A phenylalanine on one of the target's helices anchored the site, with the binder's middle helix laid across it. The target was the effector binding domain protein, a transcriptional regulator, of Fimbriimonas ginsengisoli, and the binder was a 64-residue minibinder of three helices. All structures and outcomes here were computed predictions, untested by experiment.

Target sequence: MDLIERSTVRLGTIRRVGPYGSEISHLFERLGQIAGPAGLFAAPGVETMALYHDDPRTTATNELRSDAAVTVPAGVPMPDGLTEFTLPGGRYARYVHIGPYDGLGDAWKRFTSDWMPKSGHIARTNVPVVENYMNMPGSVPDDQLRTELYIPIE

Starting binder: MRELFRELEEMFQELKKKGNGEKYSFPVFIYYYLVQYYLDTGREKEFEEKVKKVLKAFRYLLKK

Computed backbone of the complex, before any changes:
């Protein structure tokens, strides 16, 4: 775990309401169908991420909001079908997960339930947590996949 | 190059069918649509090595 300053980022998003993790593949498929032809994945410095807006410990499972998201450069029109979302800049706690994606649930538990309470930092409200995918599945062994988890902090 | 793109699409549809689309494996769709963008804009030869890397990655994923 470390602390990092993130710049404000303009995102194009597609949202699902319901259990986290369920049907997320369909969100990324829809994102690809819209963002791909628009050239967003070819942009230098592109980031692709999942956003989780609600704490499942306090929000009903059928009300949980999650997004599939891609960066949209300044000056580029938002493609039809994507919702514009500004991910606020500022301080974030970062957890780097190296390993298979099936370990991400446990990584989030350790980050939110073990580390954050002991850290002395306060998670910001109304700013989503971020799951950022740093390399291509299949291009490296699964034990080398890099996923960066971000919690916005005060 | 068209044969590589057909092979990529077939593998993509097979990955979707297998349900290898667990919530944490799905950024791979991004690479499929990136390749489609290169095809649609006439840039496939410029990015031939990236297309082959995506194809190799998809073949690996299908074996799992």
């Amino acid at each position: 775990m470390d602390l990092i300053e993130r710049s404000t980022v303009r995102l194009g998003t597609i949202r699902r309401v319901g259990p986290y993790g369920s049907e997320i593949s369909h969100l990324f498929e829809r994102l690809g169908q819209i963002a791909g032809p628009a050239g967003l994945f070819a942009a230098p410095g592109v980031e692709t991420m999942a956003l989780y807006h609600d704490d499942p410990r306090t929000t009903a499972t059928n009300e949980l909001r999650s997004d599939a998201a891609v960066t949209v450069p300044a000056g580029v029109p938002m493609p039809d079908g994507l919702t514009e979302f500004t991910l606020p800049g500022g301080r974030y706690a970062r957890y780097v997960h190296i390993g298979p994606y099936d370990g991400l649930g446990d990584a989030w538990k350790r980050f939110t339930s073990d580390w954050m309470p002991k850290s002395g930092h306060i998670a910001r409200t109304n700013v989503p947590v971020v799951e950022n995918y740093m390399n291509m599945p299949g291009s490296v062994p699964d034990d080398q996949l890099r996923t960066e988890l971000y919690i916005p902090i005060e | 190059m068209r044969e590589l793109f057909r092979e990529l699409e077939e593998m993509f549809q097979e990955l979707k069918k297998k349900g290898n689309g667990e919530k944490y494996s799905f950024p791979v769709f991004i690479y499929y649509y990136l390749v489609q963008y290169y095809l649609d804009t006439g840039r496939e030869k410029e990015f031939e090595e990236k297309v082959k890397k995506v194809l190799k990655a998809f073949r690996y994923l299908l074996k799992k």

The binder's second helix covered target Phe28, Phe41 and their neighbors, while its third met the target loop from Met136 to Asp142. Every edit was to the binder, and the starting sequence served as the first working design.

## Design 1

The edits were K23V, F29Y and L61E. Lys23 had no steady partner, Phe29 lay against target Ser25, Phe28 and Glu29, and Leu61 against target Pro137 and Gly138. Given these edits, the variant was expected to fall short of the working design in binding. It could not be placed reliably. Adding a hydroxyl and a charge at nonpolar contacts may have been costly.

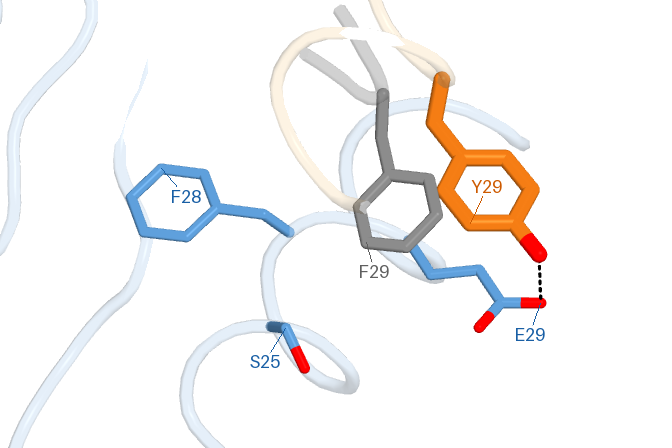
F29Y beside target Ser25, Phe28 and Glu29, with the old side chain gray, the new one orange and target residues blue. Each close-up shows one of several predicted models, with close polar atoms joined by dashes; the discussion ignores those that don't recur across predictions.

## Design 2

K23L and V28P changed second-helix residues that had no lasting hold on the target. Our calculations indicated that the pair disfavored complex formation. No dependable pose emerged. Proline may have disturbed the helix, though its effect was not isolated.

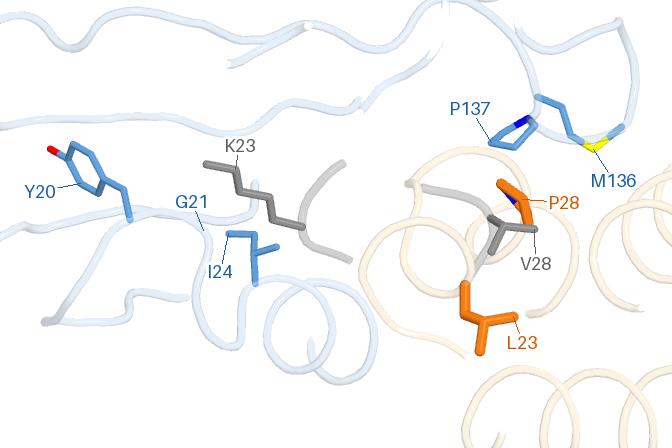
K23L and V28P, overlaid on the earlier pose, near target Tyr20, Ile24, Met136 and Pro137.

## Design 3

F26S and Y37T removed aromatic rings from the second helix. Phe26 had touched target Ile24, Ser25 and Phe28, and Tyr37 had covered target Gly36, Pro37, Gly39 and Ala42. In silico, affinity declined relative to the working design. The binding geometry was uncertain, plausibly because small polar side chains left those surfaces uncovered.

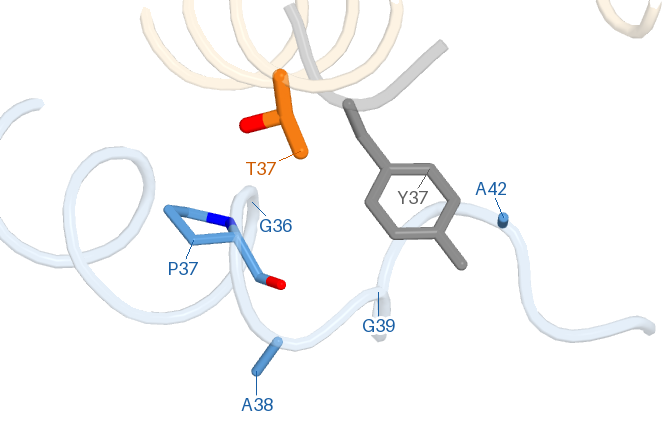
Y37T beside target Gly36, Pro37, Gly39 and Ala42.

## Design 4

F26I replaced the same ring near target Phe28, and I30V shortened a side chain resting on target Phe41 and Thr48. The variant was expected to roughly equal the working design in binding. Ile26 touched target Ile24, Phe28 and now Tyr133, Val30 kept its predecessor's partners, and binder Tyr37 lost target Gly36. Both edits may have been tolerated, or one may have offset the other.

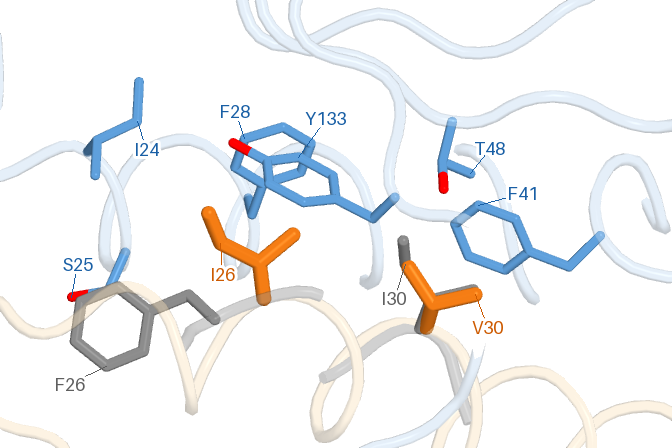
F26I and I30V among target Ile24, Phe28, Phe41, Thr48 and Tyr133.

## Design 5

F29L altered the residue over target Ser25, Phe28 and Glu29, while Y33F took the hydroxyl from a ring against target Gly32, Gln33 and Phe41. Our calculations indicated that these edits disfavored binding. The variant had no trustworthy pose, so whether ring shape or hydroxyl mattered stayed unresolved.

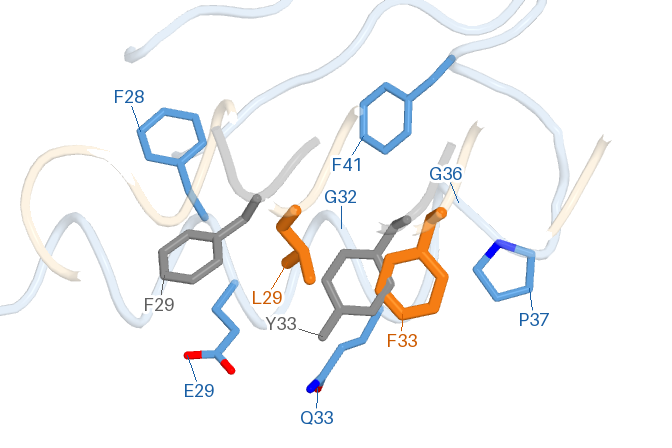
Y33F and F29L near target Phe28, Glu29, Gly32, Gln33 and Phe41.

## Design 6

K16L removed a first-helix salt bridge to target Glu29, and K23Q replaced the unpartnered lysine. In silico, affinity was on par with the working design. The pose was doubtful, however, so this was weak evidence that the bridge was dispensable.

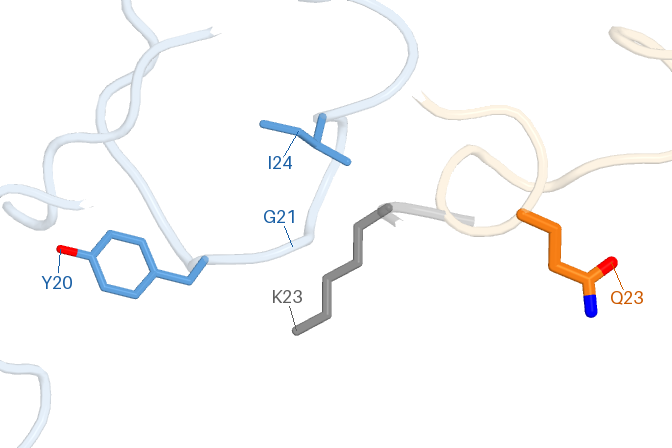
K23Q, overlaid on the earlier pose, near target Tyr20, Gly21 and Ile24.

## Design 7

The edits were Y33H, Y38D and L61I. Tyr33 had met target Gly32, Gln33 and Phe41, Tyr38 had grazed target Ala42, and Leu61 had touched target Pro137 and Gly138. The variant was expected to bind less well than the working design. Its placement was unreliable. Histidine and aspartate perhaps suited this largely nonpolar patch poorly.

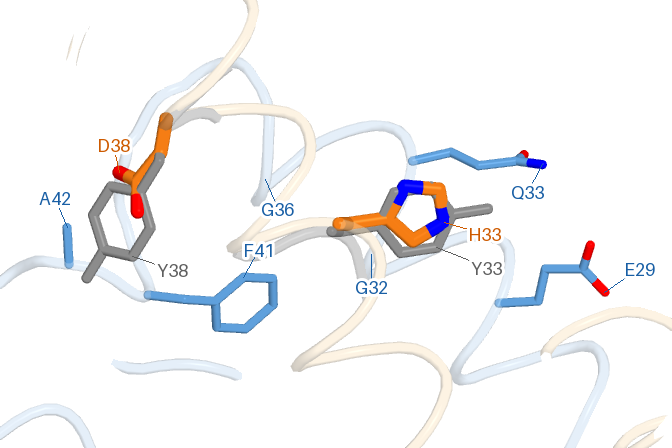
Y33H and Y38D near target Gly32, Gln33, Phe41 and Ala42.

## Design 8

F26I returned, with Q36K and K64R. Phe26 had contacted target Ile24, Ser25 and Phe28, Gln36 had no stable partner, and the terminal Lys64 had paired with target Asp142. Our calculations indicated that the set strongly favored complex formation, and it became the working design.

Ile26 met target Ser25, Phe28 and Tyr133, Lys36 stayed free, and Arg64 only brushed target Asp102 and Asp142. Binder Lys23 gained contact with target Tyr101 and a salt bridge to Glu131, and binder Tyr24 hydrogen-bonded to the Tyr101 backbone. Binder Phe29 lost target Ser25, and binder Leu61 left the target loop. The smaller residue at 26 may have let the helix settle toward Tyr101, but F26I had brought no net gain in design 4, so no single edit could take the credit.

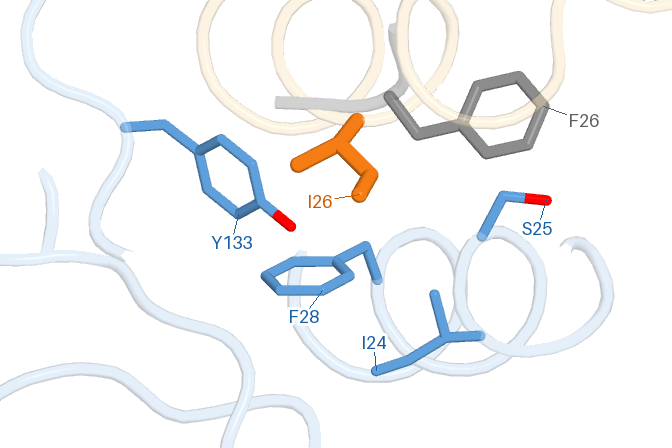
F26I beside target Ile24, Ser25, Phe28 and Tyr133.

## Design 9

The edits were Y24V, P27M and L34K. Tyr24 and Pro27 had both leaned on target Tyr101 and Pro137, Tyr24 also bonding to the Tyr101 backbone, and Leu34 had touched target Phe41 and Ala42. In silico, affinity was about level with the working design.

Val24 kept only nonpolar contact with Tyr101, Met27 added target Tyr133, and Lys34 retained Phe41. Binder Glu22 gained hydrogen bonds to target Ile24 and Ser25, while binder Tyr37 lost target Gly36 and binder Tyr60 its bond to target Asp142. Gains and losses apparently balanced.

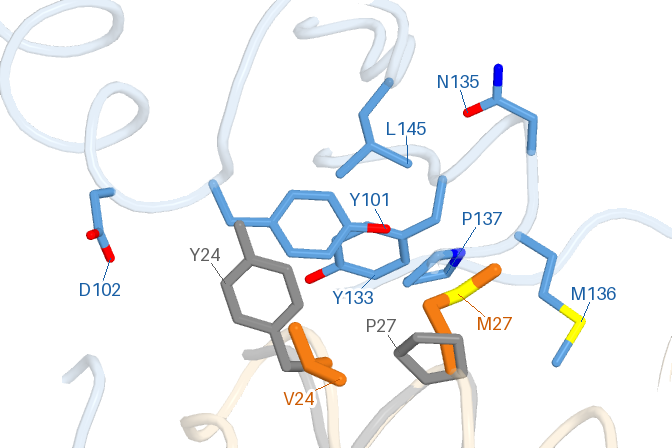
P27M and Y24V near target Tyr101, Tyr133 and Pro137.

## Design 10

Y24M and P27F changed the same pair against target Tyr101 and Pro137, and Y37Q replaced the ring over target Gly36 to Ala42. The variant was expected to fall far short of the working design in binding. No credible pose was found. Since positions 24 and 27 had just tolerated other changes, a rigid ring crowding position 27 or the loss of Tyr37 seemed likely causes.

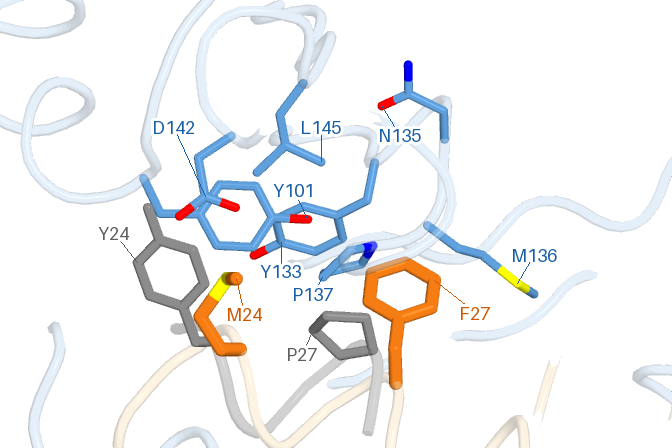
Y24M and P27F near target Tyr101, Tyr133, Met136 and Pro137.

## Design 11

K23L replaced a lysine that now touched target Tyr101, hydrogen-bonded to Tyr52 and paired with Glu131. Y60R replaced a third-helix ring that lay on target Gly138 and bonded to Asp142. Our calculations indicated that the edits disfavored complex formation.

Leu23 kept only Tyr101, and Arg60 stayed at Gly138, bonding to its backbone rather than to Asp142. Binder Tyr24 picked up Asp142, and binder Phe58 lost target Met136. Leucine may have given up the polar bonds without gaining surface in return, though Y60R could also have been responsible.

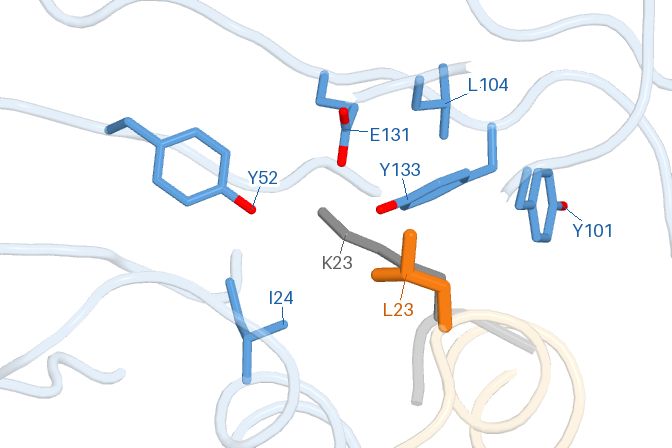
K23L among target Tyr52, Tyr101, Glu131 and Tyr133.

## Design 12

E22N changed a loop residue that skimmed target Ser22 and Ser25, and K23M again removed the lysine engaging target Tyr52, Tyr101 and Glu131. In silico, affinity improved over the working design, and both edits were carried forward.

Asn22 remained peripheral, while Met23 nestled against target Ser22, Tyr101 and Tyr133. A flexible, unbranched nonpolar chain may have fitted these rings better than leucine, making up for the lost salt bridge. Dropping the charge at 22 could also have helped.

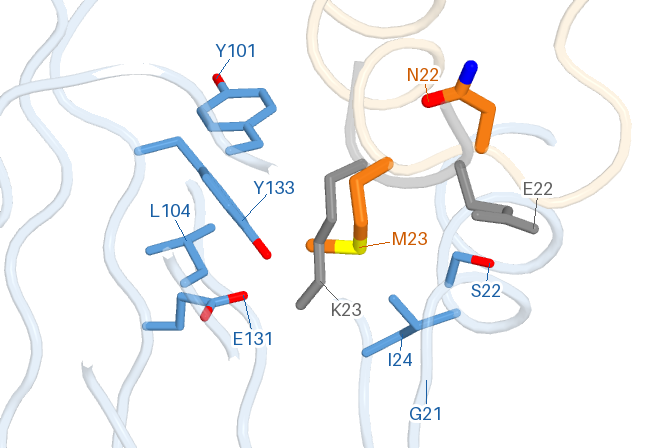
K23M and E22N near target Ser22, Tyr101, Glu131 and Tyr133.

## Design 13

I30V trimmed the contact with target Phe41 and Thr48, and Y60R replaced the tyrosine that now covered target Pro137 and Gly138 and bonded to Asp142. The variant was expected to bind far less well than the working design.

Val30 kept its partners, but Arg60 held only a bond to the Gly138 backbone. Binder Leu61 returned to the loop, and binder Tyr24 and Arg64 both lost target Asp102. Because I30V had appeared in a neutral design, Y60R was the likelier cause, perhaps by shifting the third helix.

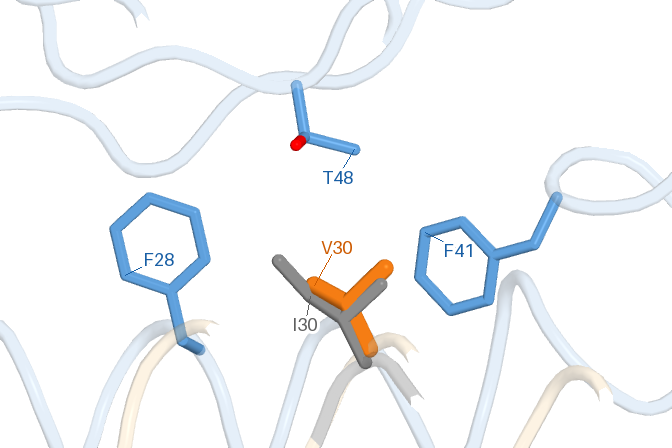
I30V beside target Phe28, Phe41 and Thr48.

## Design 14

I30F enlarged the residue on target Phe41 and Thr48, and Y37L replaced the ring spanning target Gly36, Pro37, Gly39 and Ala42. Our calculations indicated that the pair strongly disfavored binding.

Phe30 gained no partners, and Leu37 made only glancing contact with Gly39 and Ala42. Binder Tyr24 lost its bonds to target Tyr101 and Asp102, and binder Gly21 its bond to target Ser22. The shallow, glycine-rich patch probably needed a flat ring, and extra bulk at 30 may have displaced the helix.

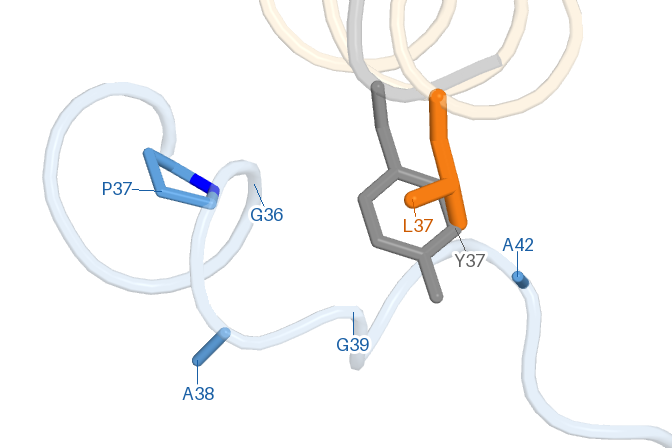
Y37L beside target Gly36, Pro37, Gly39 and Ala42.

## Design 15

I30A cut back the side chain on target Phe41 and Thr48, while A57M lengthened one tucked against target Met136 and Gly138. In silico, affinity declined sharply relative to the working design. The complex could not be modelled with confidence. A cavity at 30, crowding at 57, or both could have explained it.

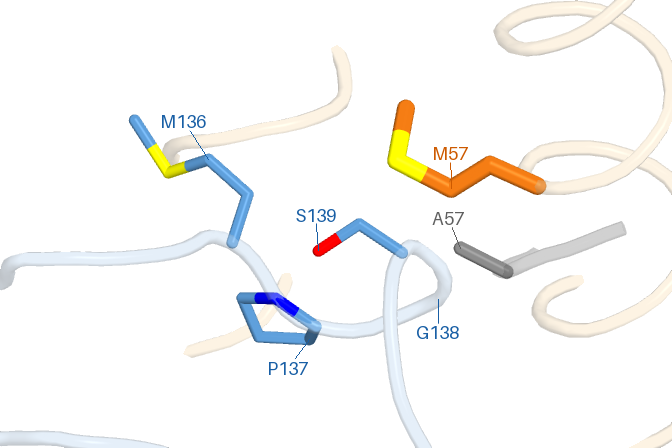
A57M beside target Met136, Pro137, Gly138 and Ser139.

## Design 16

V28P, at a position without steady target contact, joined I30V at target Phe41 and Thr48 and Y60R at target Pro137, Gly138 and Asp142. The variant was expected to fall well below the working design in binding.

Pro28 just reached Pro137, Val30 kept its partners, and Arg60 engaged only Gly138. The links from binder Gly21 to target Ser22 and from binder Arg64 to target Asp102 disappeared. Design 13 had fared similarly without proline, again casting suspicion on Y60R.

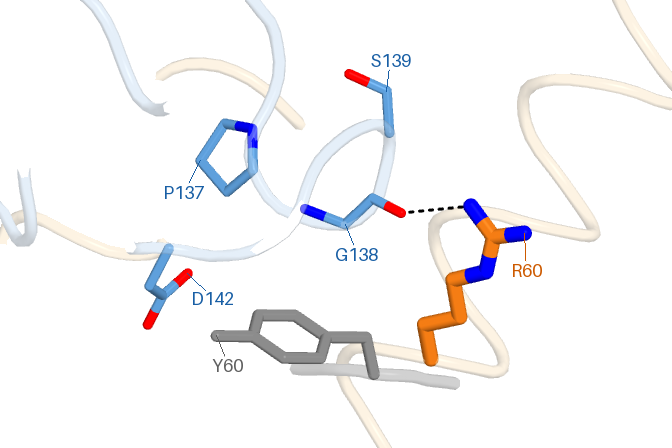
Y60R beside target Pro137, Gly138, Ser139 and Asp142.

## What the predictions favored

Design 12 was the best overall, carrying E22N, K23M, F26I, Q36K and K64R. Its interface was modelled confidently, and its predicted binding was far better than at the start.

Final binder: MRELFRELEEMFQELKKKGNGNMYSIPVFIYYYLVKYYLDTGREKEFEEKVKKVLKAFRYLLKR

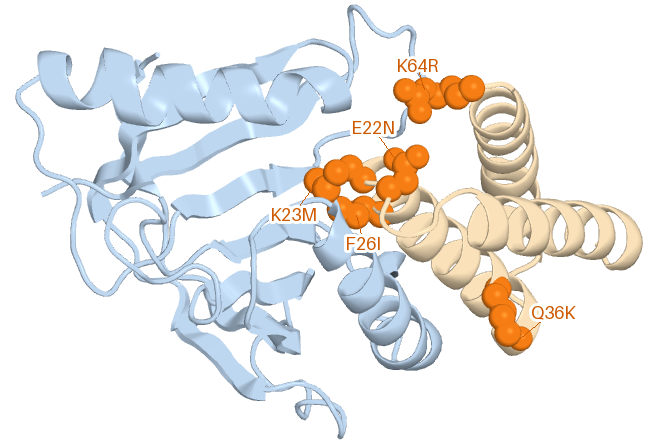
The final complex, with the target pale blue, the binder pale orange and side chains changed from the start as orange spheres.

The predictions favored a largely nonpolar second helix. At one end, binder Met23 supplied a flexible chain against target Tyr101 and Tyr133, Ile26 a compact one against Phe28 and Tyr133, and Tyr24 hydrogen bonds to Tyr101 and Asp102, although positions 24 and 27 allowed some variation. Further along, the target was best matched by aromatic rings at binder positions 29, 33 and 37 and a medium aliphatic residue at 30, against target Phe41.

The target loop from Met136 to Asp142 suited a small residue at binder position 57 and tyrosine at 60, with binder Tyr31 and Phe58 covering Met136. At the rim, binder Lys16 and Arg64 paired with target Glu29 and Asp102.

Designs fared worse in the predictions when they replaced Phe29, Tyr33 or Tyr37, or carried alanine or phenylalanine at 30, proline at 28, methionine at 57 or arginine at 60. These edits always came with others, so each was a reason for caution rather than a proven cause.